# Side-chain swaps in a minibinder against a thioredoxin domain-containing protein

The surface that the binder covers on its target, a thioredoxin domain-containing protein, centres on a helix with exposed proline, phenylalanine and isoleucine side chains. Around it lie a glycine-rich loop, a polar loop bearing a tyrosine, the amino terminus and lysines near the carboxyl terminus. The 93-residue minibinder meets this surface with its second and third helices. All structures and binding effects described here come from computation, not measurement.

Target sequence: MANTPSNMLPLGTKAPAFDLMDTVSGKILSLSSLKGEKGTVIMFICNHCPFVIHINPEISKMAKTYQEVGISFVAISSNDVVNYPQDAPHLMKQTAITEGYIFPYLYDESQEVAISYEAACTPDIYLFDDNLNLFYRGQLDDSRPGNGLPVTGKDLRSAIEALIHGKEANTIQKPSIGCNIKWFKK

Starting binder sequence: GAERERRLFERLKAGLRADFERQLAALRAAPDPDEDAIERLVDAYEEAEGLFAIYEEGSPPFPTFLDNVAQLLRDRGMPFDLIEEARREVRRQ

Predicted starting complex, target first:
């Protein structure tokens, strides 16, 4: 279902650990090995979602900017690939190449990582501080497919800048909006 | 050309909306409506309309847009005949 809002976790929540296969390198990577010196961005995304396609150039651009100053970026796809084969791991690698992802693109086959993060949609965006405590949980910016607003990364960029400079996050944090995560049916 | 692509785009946009509305009405009119089928239909068509919105804002190239819509709907078991007609028409040009 499109236009699914993110679940708003309390700030200060500790980042759930994971060990997931990185579709780009083929290696199993842990949260602890991926955390950044100053902070860590975790993004739940997928290949097929128009909301993700809409922002892909900007998240690649942001990673270029902020990885140089100690903010790591990590993308995770948790979709059911049996019913959504476009989101399969071999296509995740192709997307990472085409879109210029300079960060891991991890495959959460069991969906347990998405559940532990209380992720709801793609894109679903988290910024953790250098102790892996949640600093920002919300939208990239106000832009949506078709709403006429440019993709700027404004809200996430603001949160990253506040974190790097030891400032408080903006107290107004709007939910991310996207396609629902494609859960396996029970 | 661009004018032809624009005309095809508008036909596809209208056709997708009409196809969605027709199928949704049929599912809702059933004596015991299949709520899972309704959810799948709404999910597929809302996400397909998102691809139309991205193309209208200037990316990707028209053949890629056609392929993206076709693939999304095929994966959901909902092939869209007008998109396949448009793909064939673009190939002829």

At the start, the binder's helix 2 runs from target Lys185, past Lys182 and Pro50, to the glycine-rich loop at Gly146. Helix 3 lies against the target's polar loop, from Tyr84 to Gln86. Each variant is made from the best design so far and compared with it.

## The middle of helix 2 and its surroundings

The first variant combines G1S, G50L and D75N, and predicted binding is improved. In helix 2, Gly50 only grazes target Pro50 and Pro145, whereas leucine rests against target Pro50 and Phe51, plausibly burying more nonpolar surface. In helix 3, Asn75 gives up the aspartate's hydrogen bond to the backbone of target Gln86 but lies against that residue and Pro85. Binder residue 1 makes no lasting contact in either form. The swaps cannot be credited separately, and all three are carried forward.

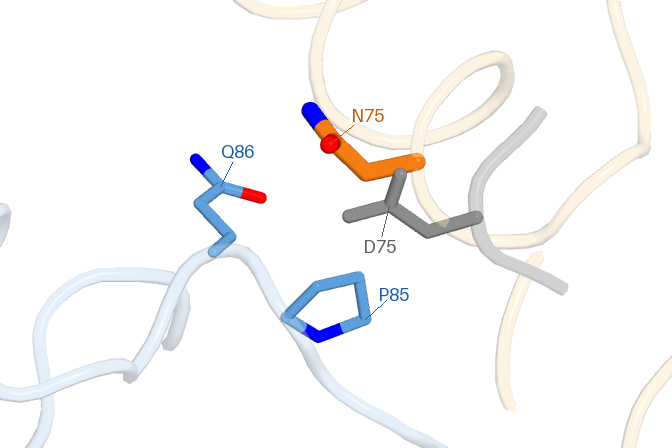
D75N beside target Pro85 and Gln86, with the old side chain in gray, the new one in orange and target residues in blue. Here and below, any dashes link polar atoms that lie close in one sampled model; a bond that most other predictions lack is treated as absent in the text.

With A44H, predicted affinity is lower. Ala44, in helix 2, has no stable contact with the target, while histidine reaches target Tyr84. Although new contacts form elsewhere, binder Arg76 loses its hold on target Tyr84 and His48, which suggests that the ring competes for occupied space. Alanine stays.

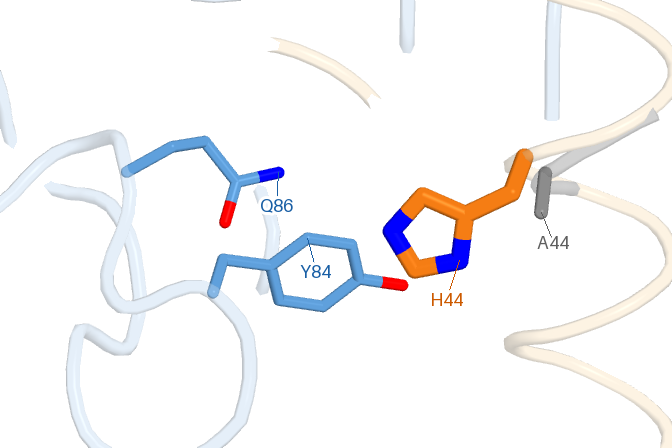
A44H with target Tyr84 and Gln86.

The swap L50I reduces predicted binding. Isoleucine touches target Pro50 and Phe51, as leucine does, and adds Pro145, so the contacts do not explain the loss. One possibility is that a side chain branched next to the backbone sits less comfortably in a helix. Leucine is retained.

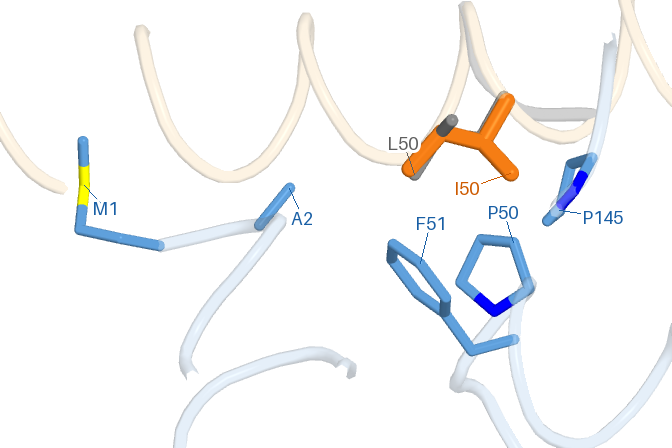
L50I among target Pro50, Phe51 and Pro145.

At the neighbouring position, L51F lowers predicted affinity. Binder Leu51 leans on target Pro50, and phenylalanine extends that contact to His48. Meanwhile, binder Glu46 and Glu57 lose hydrogen bonds to the target backbone at Ala2 and Asn147, respectively. The larger ring may shift helix 2 slightly, and it is not kept.

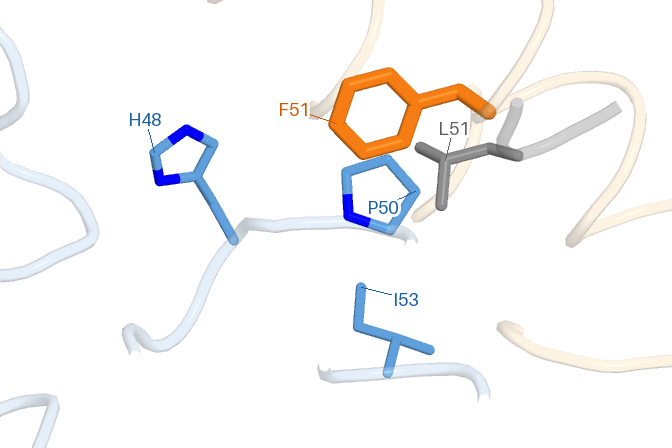
L51F near target His48, Pro50 and Ile53.

When L41A, A53V and I83D are made together, predicted binding is greatly reduced. Binder residues 41, in helix 2, and 83, in helix 4, have no steady partner on the target before or after, and residue 53 merely brushes target Pro145 and Gly146 either way. Some contacts shift elsewhere, but the cause may lie within the binder, where shortening a leucine and replacing an isoleucine with a charge could weaken the fold. None of these swaps is adopted.

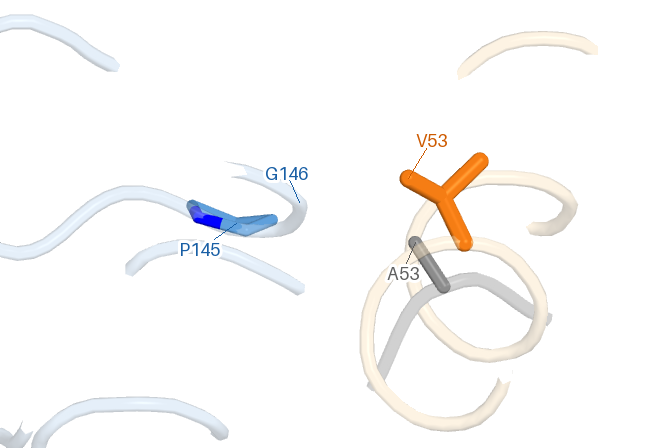
A53V opposite target Pro145 and Gly146.

## The glycine-rich loop, the lysines and the surface between

E57L sharply reduces predicted binding. Glu57, at the end of helix 2, lies against target Gly146 and hydrogen-bonds to the backbone of Gly146, Asn147 and Gly148. With leucine, the binder can no longer be placed reliably on the target. A carboxylate can accept hydrogen bonds from a loop's exposed amides and a hydrocarbon cannot, so the glutamate, which stays, probably anchors this end of the helix.

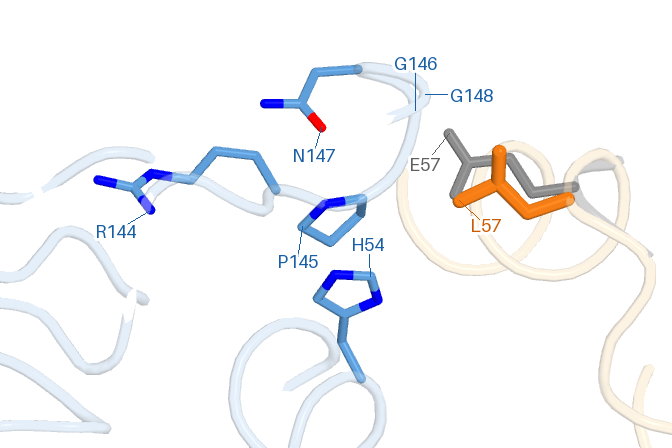
E57L at the target loop from Arg144 to Gly148.

A variant carrying E47R, L50K and R76K has far lower predicted affinity. In the best design so far, Glu47 of helix 2 forms a salt bridge with target Lys182, hydrogen-bonds to His48 and touches Pro50 and Cys179. Binder Leu50 covers target Pro50 and Phe51, while binder Arg76 meets target His48 and Tyr84. The variant yields no trustworthy arrangement and is set aside. Charge reversal beside a lysine and a new charge on a nonpolar patch are both plausible causes.

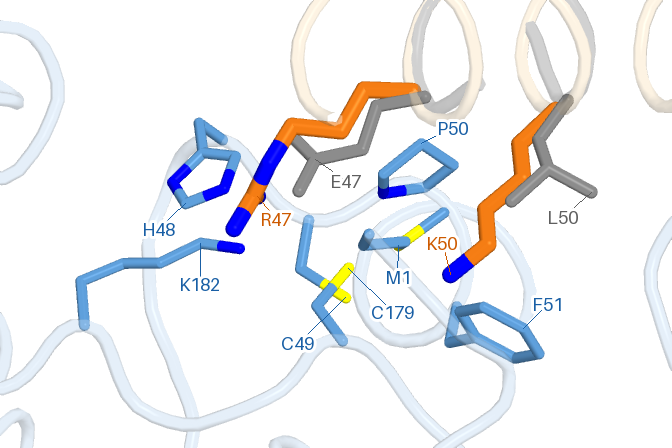
E47R and L50K, laid onto the earlier design's pose, with target His48, Pro50, Phe51 and Lys182.

After D36E, predicted binding is essentially unchanged. Either acid, early in helix 2, forms a salt bridge with target Lys185, and the longer glutamate also lies along the lysine. Side-chain length appears to matter little to this flexible partner, and Asp36 remains.

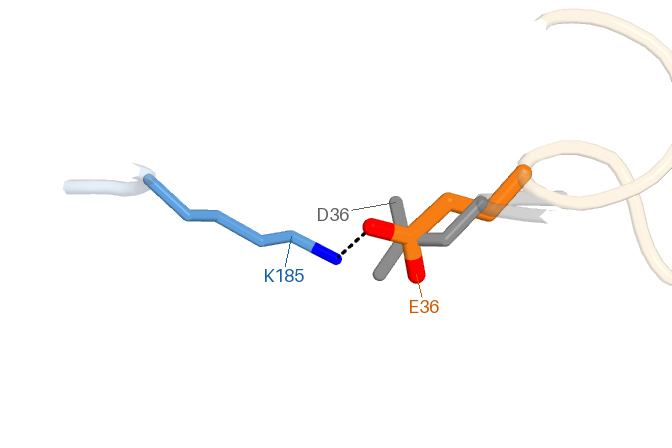
D36E with target Lys185.

Predicted affinity falls with L51I. Both isomers touch target Pro50, and binder Ala53 gains a contact with target Pro145, so the contacts offer no clear reason. Taken with the phenylalanine variant, the result suggests that the position favors the particular shape of leucine, which is kept.

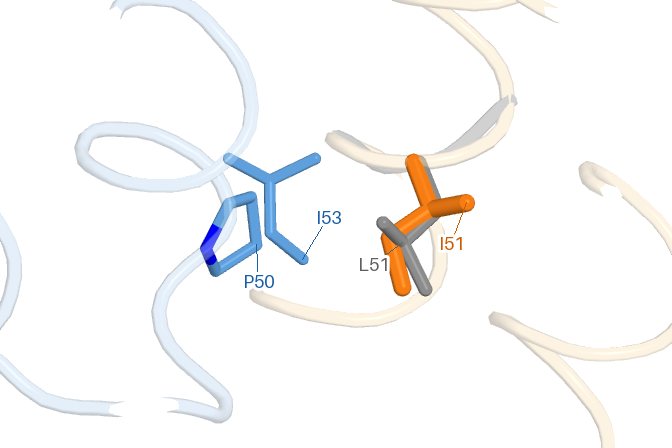
L51I beside target Pro50 and Ile53.

Combining E57Y, Q71T and L72T leaves predicted binding much reduced. Tyr57 keeps the hydrogen bond to the backbone of target Gly146 and rests on Gly146 and Gly148, but lacks the glutamate's bonds to Asn147 and Gly148. In helix 3, Thr71 still contacts target Gln86, while Thr72 skims Gln86 and loses the leucine's faint contact with His48. A looser grip on the loop would agree with E57L, although the threonines may also destabilize their helix. The variant is dropped.

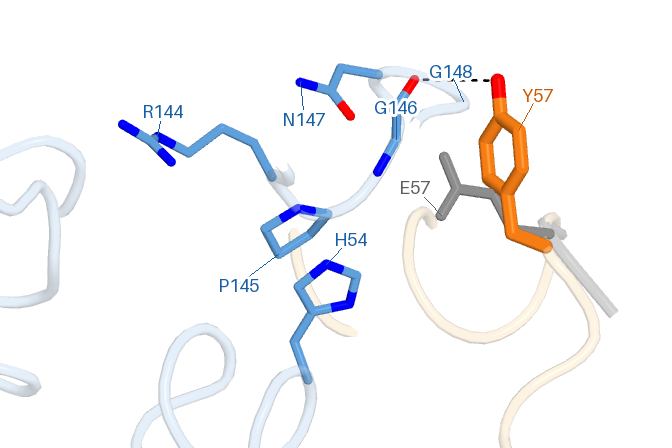
E57Y with target His54 and the loop from Arg144 to Gly148.

P31E makes no appreciable difference to predicted affinity. The position lies in a binder loop, where neither proline nor glutamate holds a contact with the target, which probably explains the tolerance. Proline stays.

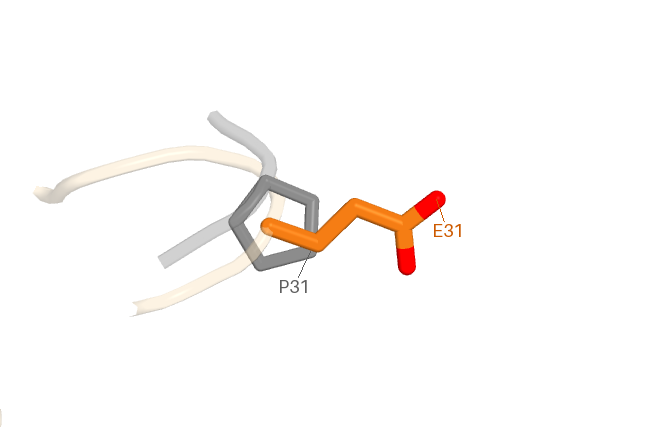
P31E, with no target residue near enough to be drawn.

## The polar surface around target Tyr84 and Lys182

With R76Y, predicted binding is greatly improved. Arg76, in helix 3, hydrogen-bonds to target His48 and lies against Tyr84. Tyrosine keeps the Tyr84 contact and hydrogen-bonds to target Lys182 instead. Binder Arg40 also gains hydrogen bonds to target Tyr84 and the Asn83 backbone, while binder Glu39 and Asp43 lose their salt bridges. A neutral aromatic side chain may suit this site because it offers Lys182 a partner where arginine brings a like charge. This variant becomes the best design so far.

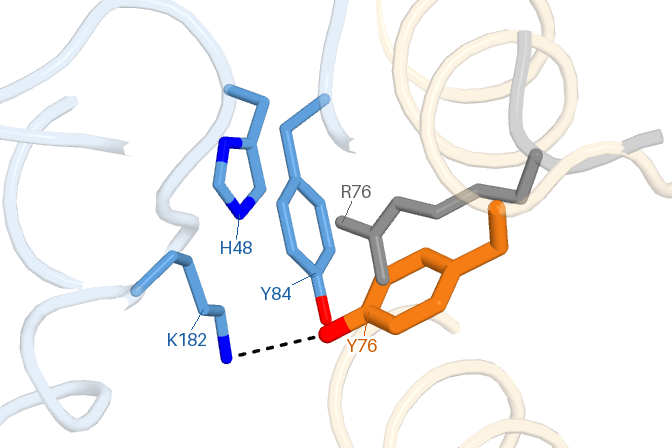
R76Y among target His48, Tyr84 and Lys182.

The helix 2 swaps D36W, R40V and E47M together give much lower predicted affinity. They remove the acids that pair with target Lys185 and Lys182, along with the arginine that bonds to target Asn83 and Tyr84. No dependable complex emerges, and the swaps are discarded. Hydrophobic side chains presumably cannot satisfy these polar partners, though the share of each swap is unknown.

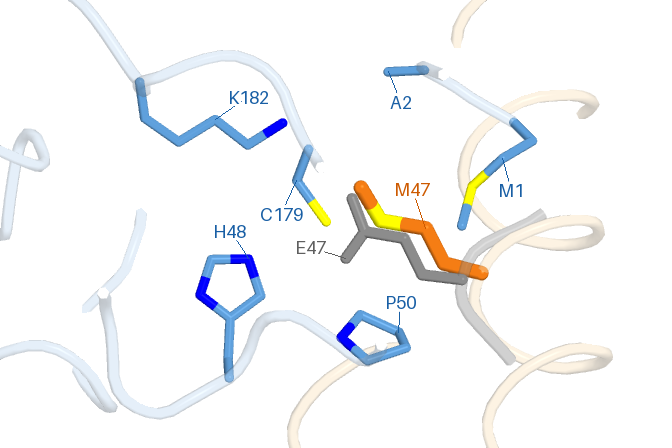
E47M with target His48, Pro50, Cys179 and Lys182.

For D43L, E47Y and I54D, predicted binding is severely reduced. Beforehand, binder Asp43 hydrogen-bonds to the backbone of target Met1, binder Glu47 links target His48 and Lys182, and binder Ile54 nestles against target Pro50, His54 and Pro145. Afterwards the binder's position is too uncertain for contacts to be assigned. Removing charge from polar sites while adding it to a largely nonpolar one probably mismatches helix 2 with the target, and the original residues stay.

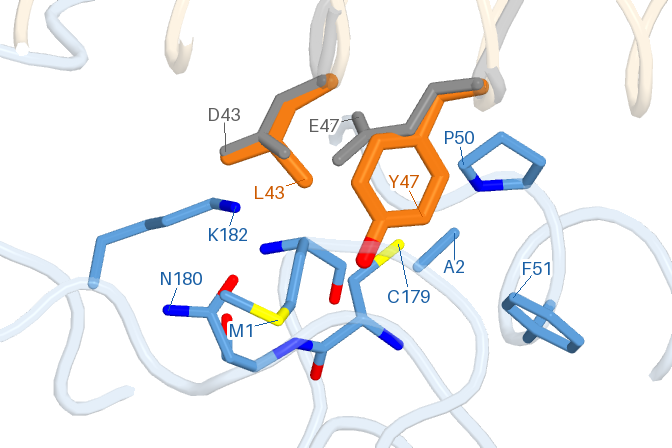
E47Y and D43L, superimposed on the earlier design's pose, near target Met1, Pro50, Cys179 and Lys182.

## The face of helix 3

Q71S leaves predicted binding about the same. Binder Gln71 hydrogen-bonds to the backbone of target Asn47 and touches Asn47, His48 and Gln86, whereas serine scarcely reaches Gln86. Glutamine remains, but its contacts seem to contribute little overall, perhaps because a polar side chain must shed water to make them.

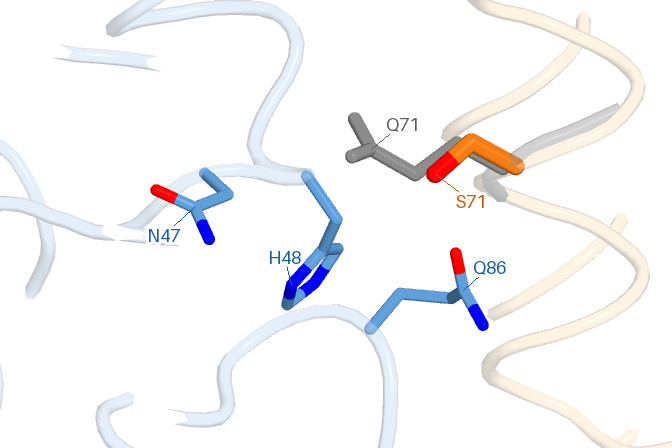
Q71S beside target Asn47, His48 and Gln86.

Predicted affinity is higher with R74K. Arginine and lysine both rest against target Gln86 and carry the same charge, so the contacts leave the gain unexplained. Lys74 joins the best design so far.

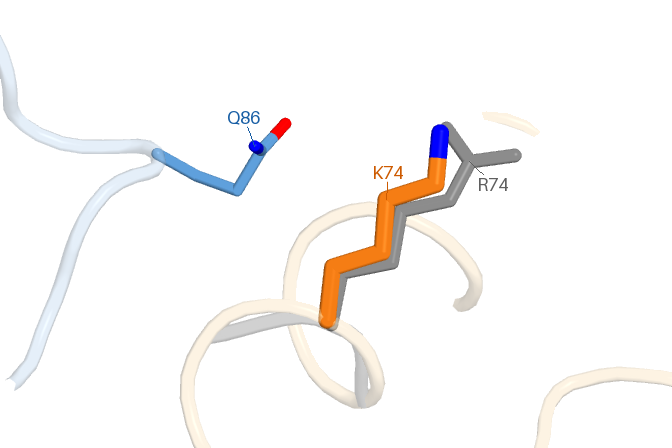
R74K with target Gln86.

Together, R40M, D43L and N75L reduce predicted binding steeply. In the best design so far, Asn75 hydrogen-bonds to target His48 and the Gln86 backbone, and also touches Tyr84. On helix 2, Arg40 bonds to target Tyr84, and Asp43 to the backbone of target Met1. The nonpolar replacements cannot reproduce these bonds, which may be why the variant has no well-defined placement. No single swap can be blamed, and none is retained.

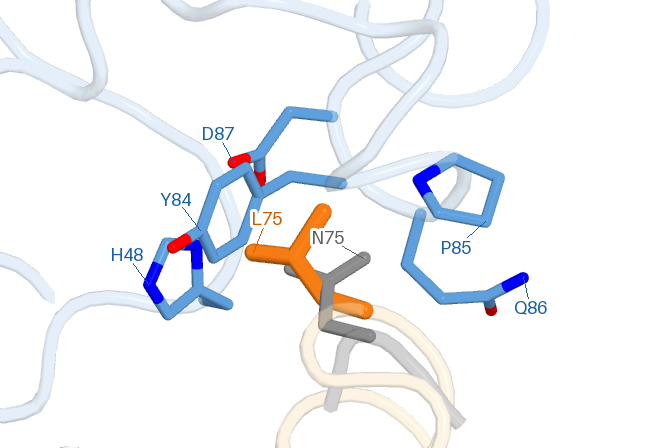
N75L, overlaid on the earlier design's pose, with target His48 and Tyr84 to Asp87.

The swap N68L gives far lower predicted affinity. Both side chains contact target Ile53, which might seem a natural partner for leucine. Binder Gln71 loses its contacts with target Asn47 and His48, but Q71S gives up the same contacts at no evident cost, so that loss is unlikely to be the whole explanation. Asparagine is kept.

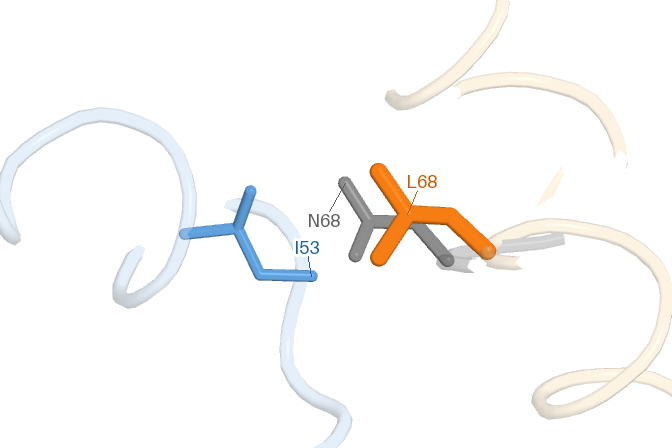
N68L next to target Ile53.

## The interface as a whole

The best design overall carries G1S, G50L, R74K, D75N and R76Y, and its predicted binding is greatly improved over that of the starting design.

Final binder sequence: SAERERRLFERLKAGLRADFERQLAALRAAPDPDEDAIERLVDAYEEAELLFAIYEEGSPPFPTFLDNVAQLLKNYGMPFDLIEEARREVRRQ

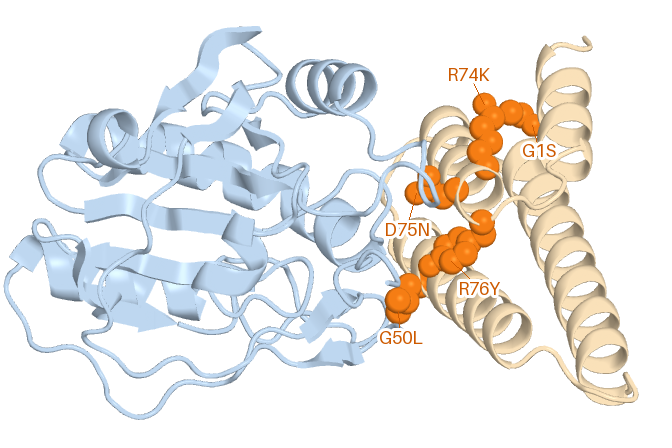
The final complex, with the target in pale blue, the binder in pale orange and side chains that differ from the start as orange spheres.

The predictions favor a nonpolar centre flanked by polar anchors. Binder Leu50, Leu51 and Ile54 surround target Pro50, and shape matters there: leucine is preferred to isoleucine at binder positions 50 and 51, and to phenylalanine at 51. On one side, Glu57 supplies a carboxylate to the target's glycine-rich loop. On the other, Glu47 joins target His48 and Lys182, supported by binder Arg40, Asp43 and Asn75, although the evidence for these four comes only from combined swaps. Either acid serves at binder position 36.

On helix 3, the clearest predicted gain comes from tyrosine at position 76, against target Tyr84 and Lys182. Lysine at 74 and asparagine at 68 are also favored, for less obvious reasons, while position 71 tolerates serine. The predictions argue against histidine at binder position 44 and against replacing the polar anchors with hydrophobic side chains. More tentatively, they disfavor charge in the nonpolar centre and the loss of hydrophobic residues that may support the binder's own fold.